Interviewer: The binder covers an exposed strand edge of its target, plus the neighbouring helix face and loops. That target is a bacterial FeoA-like domain protein, from a family linked to ferrous iron transport.

The target sequence: MNPLTASILPLCQLPAGESGRIRELAGNPQFCQRVRELGFGESAVVRKIGGRGPFVCAVNGNRIALNHDAAMNIFVELLARRA

The starting 75-residue minibinder, our first parent sequence: SRLVRLLKRAARLPGEVFISVPKLVKGKSEAEAVAIYEAYAREMQKKHPKHELTVEVLFDFNGRPIPGILVRPKQ

Here is the predicted structure of the unmutated complex.
Amino acid sequence: MNPLTASILPLCQLPAGESGRIRELAGNPQFCQRVRELGFGESAVVRKIGGRGPFVCAVNGNRIALNHDAAMNIFVELLARRA
Amino acid sequence: SRLVRLLKRAARLPGEVFISVPKLVKGKSEAEAVAIYEAYAREMQKKHPKHELTVEVLFDFNGRPIPGILVRPKQ
């Protein structure tokens, strides 16, 4: 069993170097659509690659850092690291 | 360009957003990449008077530079 793959957490809490799959966007519909357009749509995979809050995420071949308020509303399922 | 599209999208969010497109600057030195982002920021600034577009260099967890553009709403 890998309990970390079942964990859902806000993007702002994704640990350094870890990846997550977006499962839920909270907030009003306009906000949700705008973050999807940047690449943070449901089922997208994001990885924390650097920075100090805001952390830089790799997503869809781009590197994007969101402010904390936005990242609090993006929920990811933590993905286990595998070779 | 992908950068222009992402910058326009970033400007629609209420908080600040940093955008870096590695493909745009693939094979360029850091100084060359910064110059490319500065040219884009200067042109896009004209179209976004309610935001400040500044070139920033962030770092990944291995210390490698991530040049890009910070899109920040003005007061």

Designer: All structures and outcomes here come from computation, not from experiment.

Interviewer: The binder's loop residue Pro22 rests against target Arg63. Proline 22 to alanine: keep or toss?

Designer: Toss; predicted binding worsens sharply, and no reliable complex emerges. Proline's rigid ring may hold the loop in shape against Arg63.

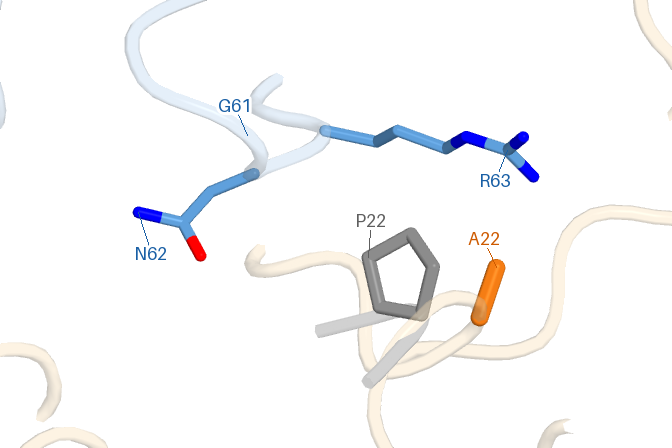
Proline 22 to alanine, overlaid on the parent's pose near target Asn62 and Arg63, with the old side chain gray, the new one orange and target residues blue. In every panel, a dashed line is a polar contact in that particular model; some don't hold up in repeat predictions, and the text doesn't count them.

Interviewer: The binder's Leu13, in a loop, lies against target Phe31, Arg34 and Leu38. What happens if we change leucine 13 to glutamate?

Designer: Predicted binding gets much weaker, with no trustworthy placement. Burying a charge in this largely hydrophobic patch is probably too costly, even with Arg34 nearby.

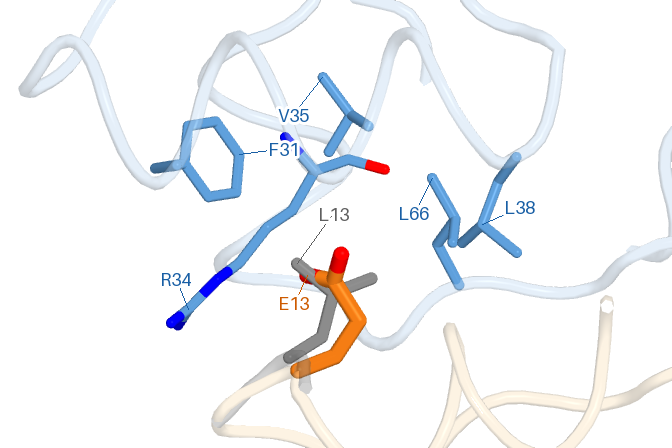
Leucine 13 to glutamate, overlaid on the parent's pose near target Phe31, Arg34 and Leu38.

Interviewer: Ile19, in the binder's first strand, contacts target Ile64. Characterise the effect of isoleucine 19 to methionine.

Designer: Very unfavourable in the prediction, and the binder's position becomes uncertain. Branched isoleucine suits strands, and flexible methionine may support this one less well.

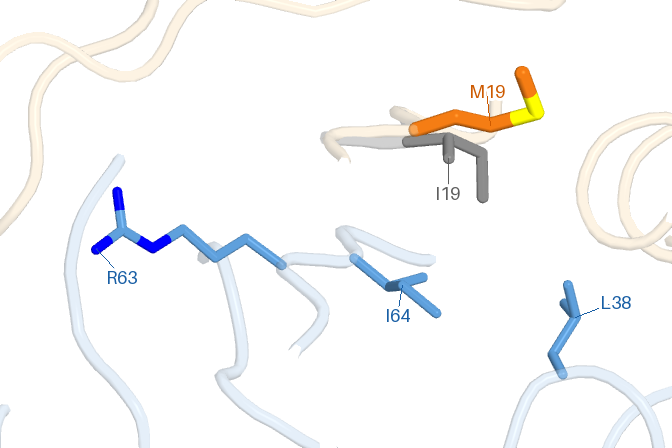
Isoleucine 19 to methionine, overlaid on the parent's pose near target Ile64.

Interviewer: Ile66, in the binder's third strand, touches target Ile49, Val56 and Arg63. What does isoleucine 66 to asparagine do to affinity?

Designer: Lowers it greatly, as modelled. Asparagine hydrogen-bonds to Arg63 and still rests on it, but leaves Ile49 and Val56, while nearby contacts shuffle. The polar bond apparently cannot replace that hydrophobic cover.

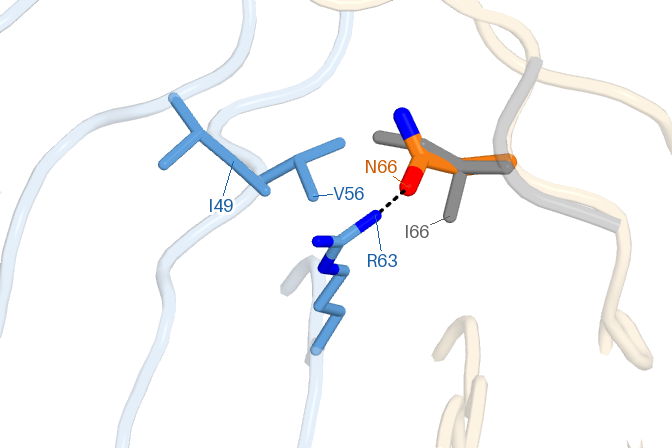
Isoleucine 66 to asparagine, with target Ile49, Val56 and Arg63.

Interviewer: Asp60, in the binder's second strand, only grazes target Ile49 and Gly50. Aspartate 60 to proline: keep or toss?

Designer: Toss; predicted binding worsens. Proline makes little contact either, but binder Leu58 slides from target Val56 to Pro54, and binder Phe61 trades target Ala16 and Lys48 for Gly51. The restricted backbone probably displaces its neighbours.

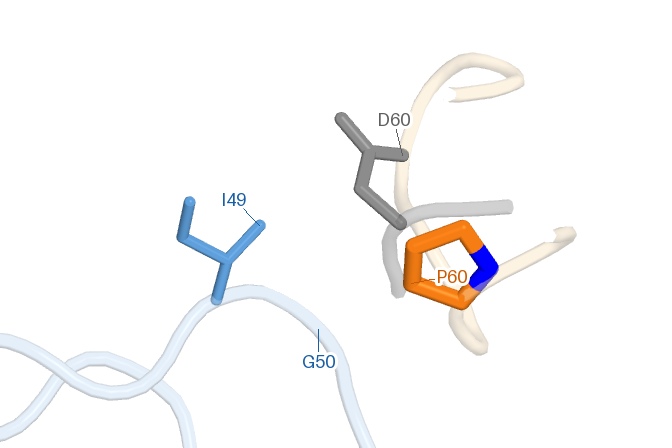
Aspartate 60 to proline near target Ile49 and Gly50, with the parent overlaid on the new pose.

Interviewer: Val17, in the binder's first strand, sits against target Leu66. What happens with valine 17 to alanine?

Designer: Binding is expected to get far weaker. Alanine merely brushes Ala65 and Leu66, so it seems too small to fill the space.

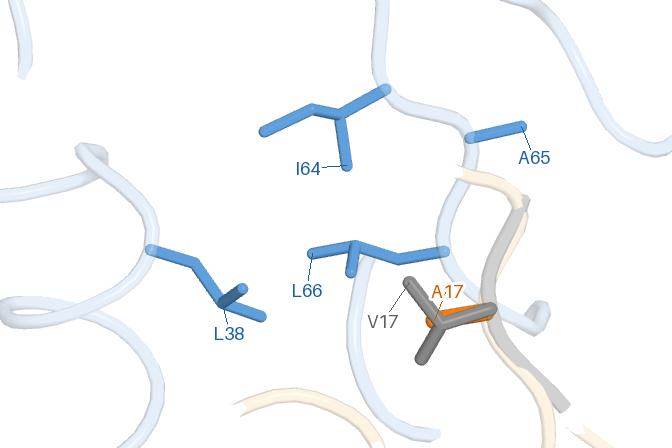
Valine 17 to alanine, with target Ala65 and Leu66.

Interviewer: At that same contact with Leu66, characterise valine 17 to phenylalanine.

Designer: Strongly unfavourable: predicted binding suffers, and no convincing complex forms. The ring probably crowds the site, which together with alanine suggests a narrow size preference.

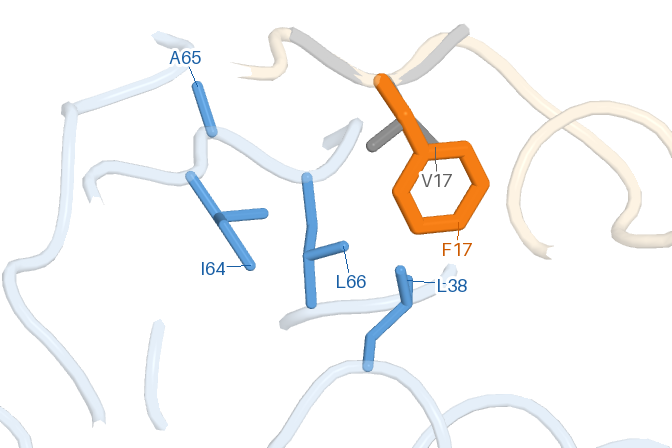
Valine 17 to phenylalanine, overlaid on the parent's pose near target Leu38, Ile64 and Leu66.

Interviewer: Back to the binder's Ile66, over target Ile49, Val56 and Arg63. What does isoleucine 66 to tyrosine do to affinity?

Designer: Lowers it steeply in the model, leaving the arrangement unresolved. Tyrosine is bulkier and has a polar tip; the spot appears to prefer a compact, nonpolar side chain.

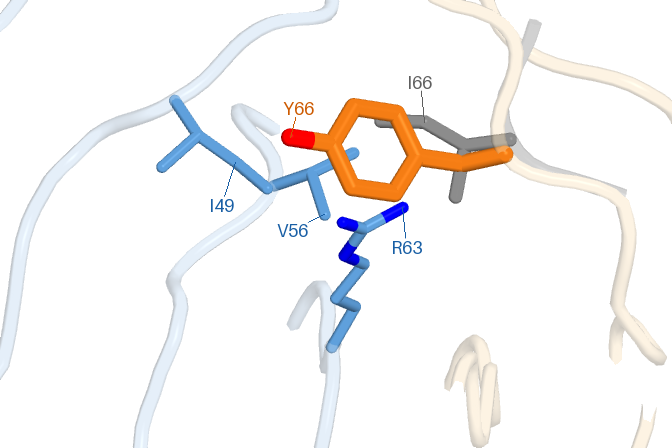
Isoleucine 66 to tyrosine, overlaid on the parent's pose near target Ile49, Val56 and Arg63.

Interviewer: The binder's loop residue Phe61 touches target Ala16, Lys48, Ile49 and Gly50, and forms a backbone hydrogen bond with Ile49. Phenylalanine 61 to valine: keep or toss?

Designer: Toss; computed binding is much worse. The backbone bond survives, but the packing disappears. Valine seemingly gives up the ring's contacts and offers nothing in return.

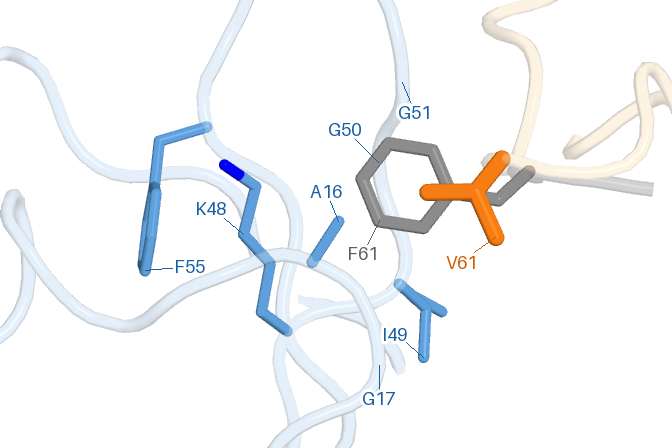
Phenylalanine 61 to valine, with target Ala16, Lys48, Ile49 and Gly50.

Interviewer: Arg12, in the binder's first helix, leans on target Arg34 despite their like charges, and its backbone hydrogen-bonds to that residue. What happens with arginine 12 to methionine?

Designer: Predicted binding gets far weaker. Methionine still touches Arg34, but the hydrogen bond goes, as do binder Arg2's bond to target Asn62 and binder Ile66's contact with target Ile49. Those losses may outweigh any relief from repulsion.

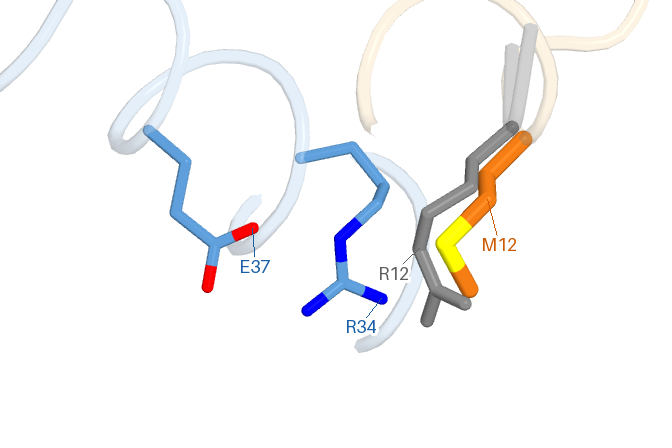
Arginine 12 to methionine, with target Arg34 and Glu37.

Interviewer: The binder's loop residue Gly15 makes only glancing contact with target Asn67. Characterise glycine 15 to lysine.

Designer: Highly unfavourable as predicted, with no dependable placement. The contacts say little about why; perhaps the loop needs glycine's flexibility or small size.

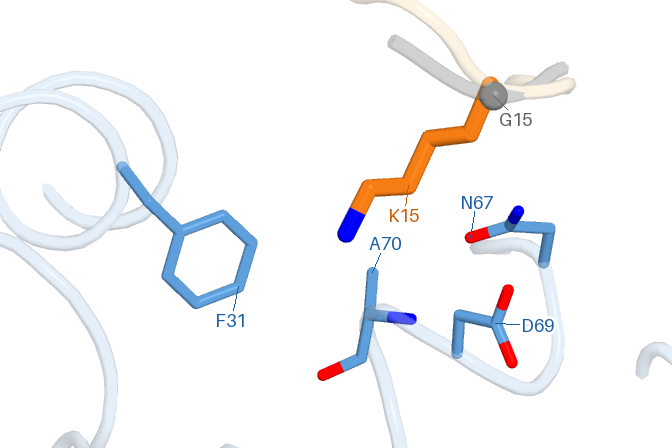
Glycine 15 to lysine, overlaid on the parent's pose near target Phe31, Asn67 and Asp69.

Interviewer: Leu6, in the binder's first helix, meets target Leu38 and Asn62. What does leucine 6 to arginine do to affinity?

Designer: Lowers it sharply in the prediction, and the binder finds no clear seat. A long, charged side chain probably fits poorly against Leu38.

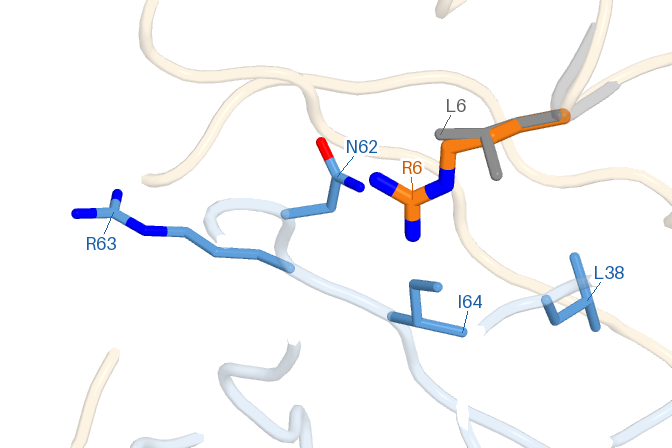
Leucine 6 to arginine, overlaid on the parent's pose near target Leu38 and Asn62.

Interviewer: Return to the binder's Leu13, against target Phe31, Arg34 and Leu38. Leucine 13 to phenylalanine: keep or toss?

Designer: Keep; predicted binding improves, making this the parent sequence. The ring retains those partners and reaches Val35, Leu66 and Ala70. Binder Pro14 now touches target Arg34 and binder Val17 reaches target Leu38, although binder Glu16 loses its backbone bond to target Asn67. Phenylalanine likely fills the hydrophobic pocket more completely.

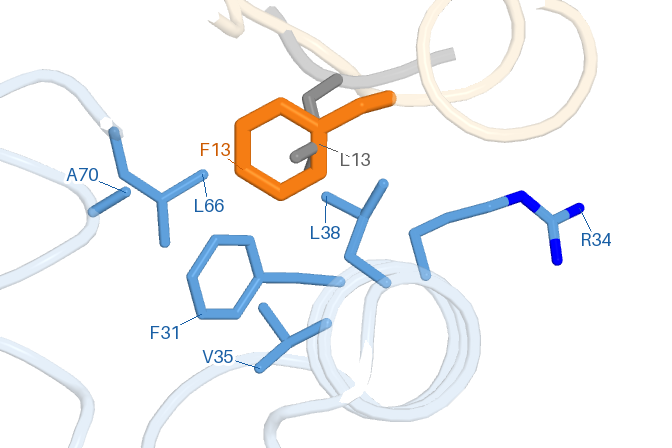
Leucine 13 to phenylalanine, with target Phe31, Val35, Leu38, Leu66 and Ala70.

Interviewer: The binder's Phe61 still touches target Ala16 and Lys48 through Gly50, with its backbone bond to Ile49. What happens with phenylalanine 61 to glutamate?

Designer: Predicted binding improves, so this joins Phe13 in the parent sequence. Glutamate gives up the other partners for Gly50, touching it and hydrogen-bonding to its backbone through both main chain and side chain. Binder Leu58 gains target Pro54, while binder Ile66 leaves target Ile49. Unlike valine, glutamate seems to repay the lost ring with a new polar anchor.

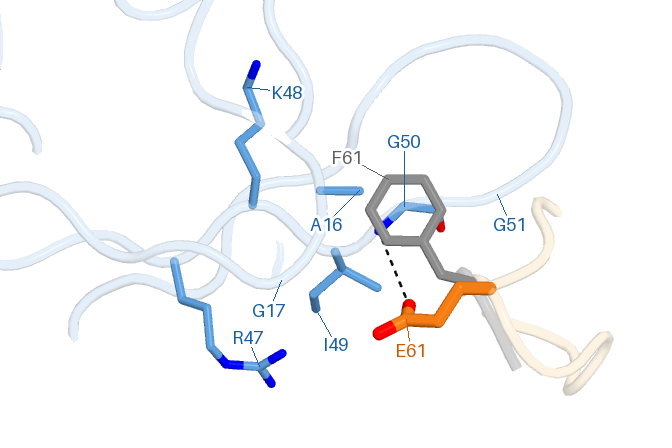
Phenylalanine 61 to glutamate, with target Lys48, Ile49 and Gly50.

Interviewer: Ser20, in the binder's first strand, pairs backbone to backbone with target Arg63. Characterise serine 20 to leucine.

Designer: Very unfavourable: modelled binding suffers, and no credible complex remains. Leucine could make the same backbone bond, so its bulk may be what disrupts the pairing.

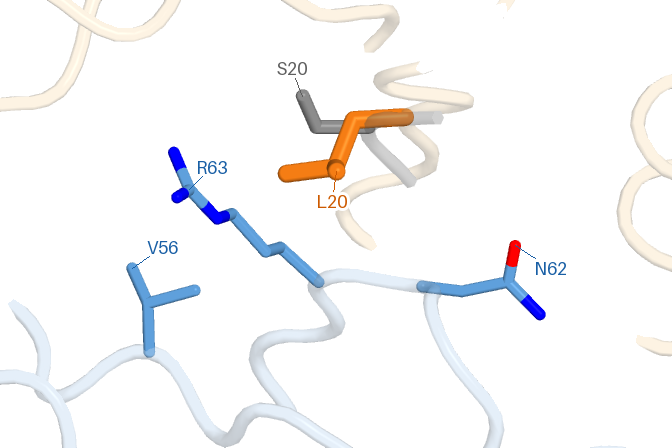
Serine 20 to leucine, overlaid on the parent's pose near target Val56, Asn62 and Arg63.

Interviewer: Arg9, in the binder's first helix, rests on target Glu37 and hydrogen-bonds to its backbone. What does arginine 9 to histidine do to affinity?

Designer: Nothing meaningful; predicted affinity holds about steady, and the parent sequence stays. Histidine also touches Glu37 and bonds to its side chain, so one polar contact apparently substitutes for another.

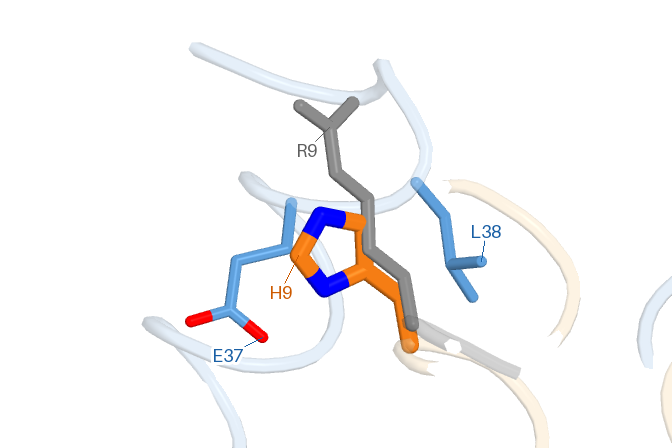
Arginine 9 to histidine, with target Glu37 and Leu38.

Interviewer: Which design comes out best overall?

Designer: The one combining leucine 13 to phenylalanine with phenylalanine 61 to glutamate. It is predicted to bind better than the start, with a confidently modelled interface.

Its sequence: SRLVRLLKRAARFPGEVFISVPKLVKGKSEAEAVAIYEAYAREMQKKHPKHELTVEVLFDENGRPIPGILVRPKQ

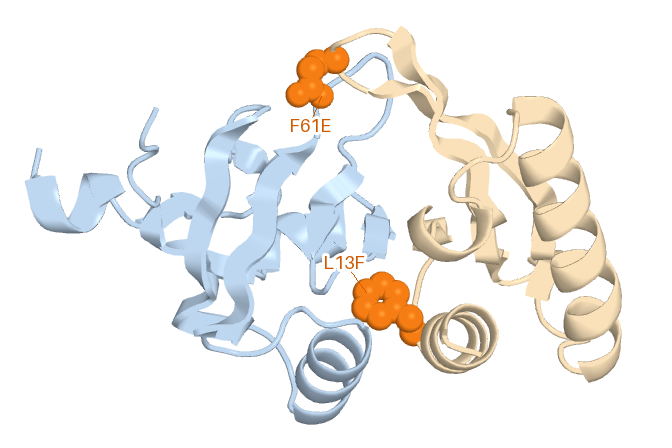
The final complex, with the target pale blue, the binder pale orange and the changed side chains as orange spheres.

Interviewer: So what does this target want from a binder?

Designer: The predictions favour a strand whose backbone, at binder positions 18 and 20, pairs with target Ala65 and Arg63. Alongside, they favour phenylalanine at 13 in the hydrophobic pocket, medium-sized branched side chains at 17 and 19 against target Leu66 and Ile64, and small serine at 20. Glutamate at 61 anchors the loop to target Gly50.

On the binder's helix, they favour leucine at 6 and arginine at 12, which in the final model forms a salt bridge with target Glu37; position 9 accepts arginine or histidine. Gly15, Pro22 and Ile66 are best retained, though Ile66's early contacts fade in the final model.

They disfavour charge at 6 or 13, shrinking or enlarging 17, bulk at 15 or 20, proline at 60, and trimming 61 without supplying a replacement contact.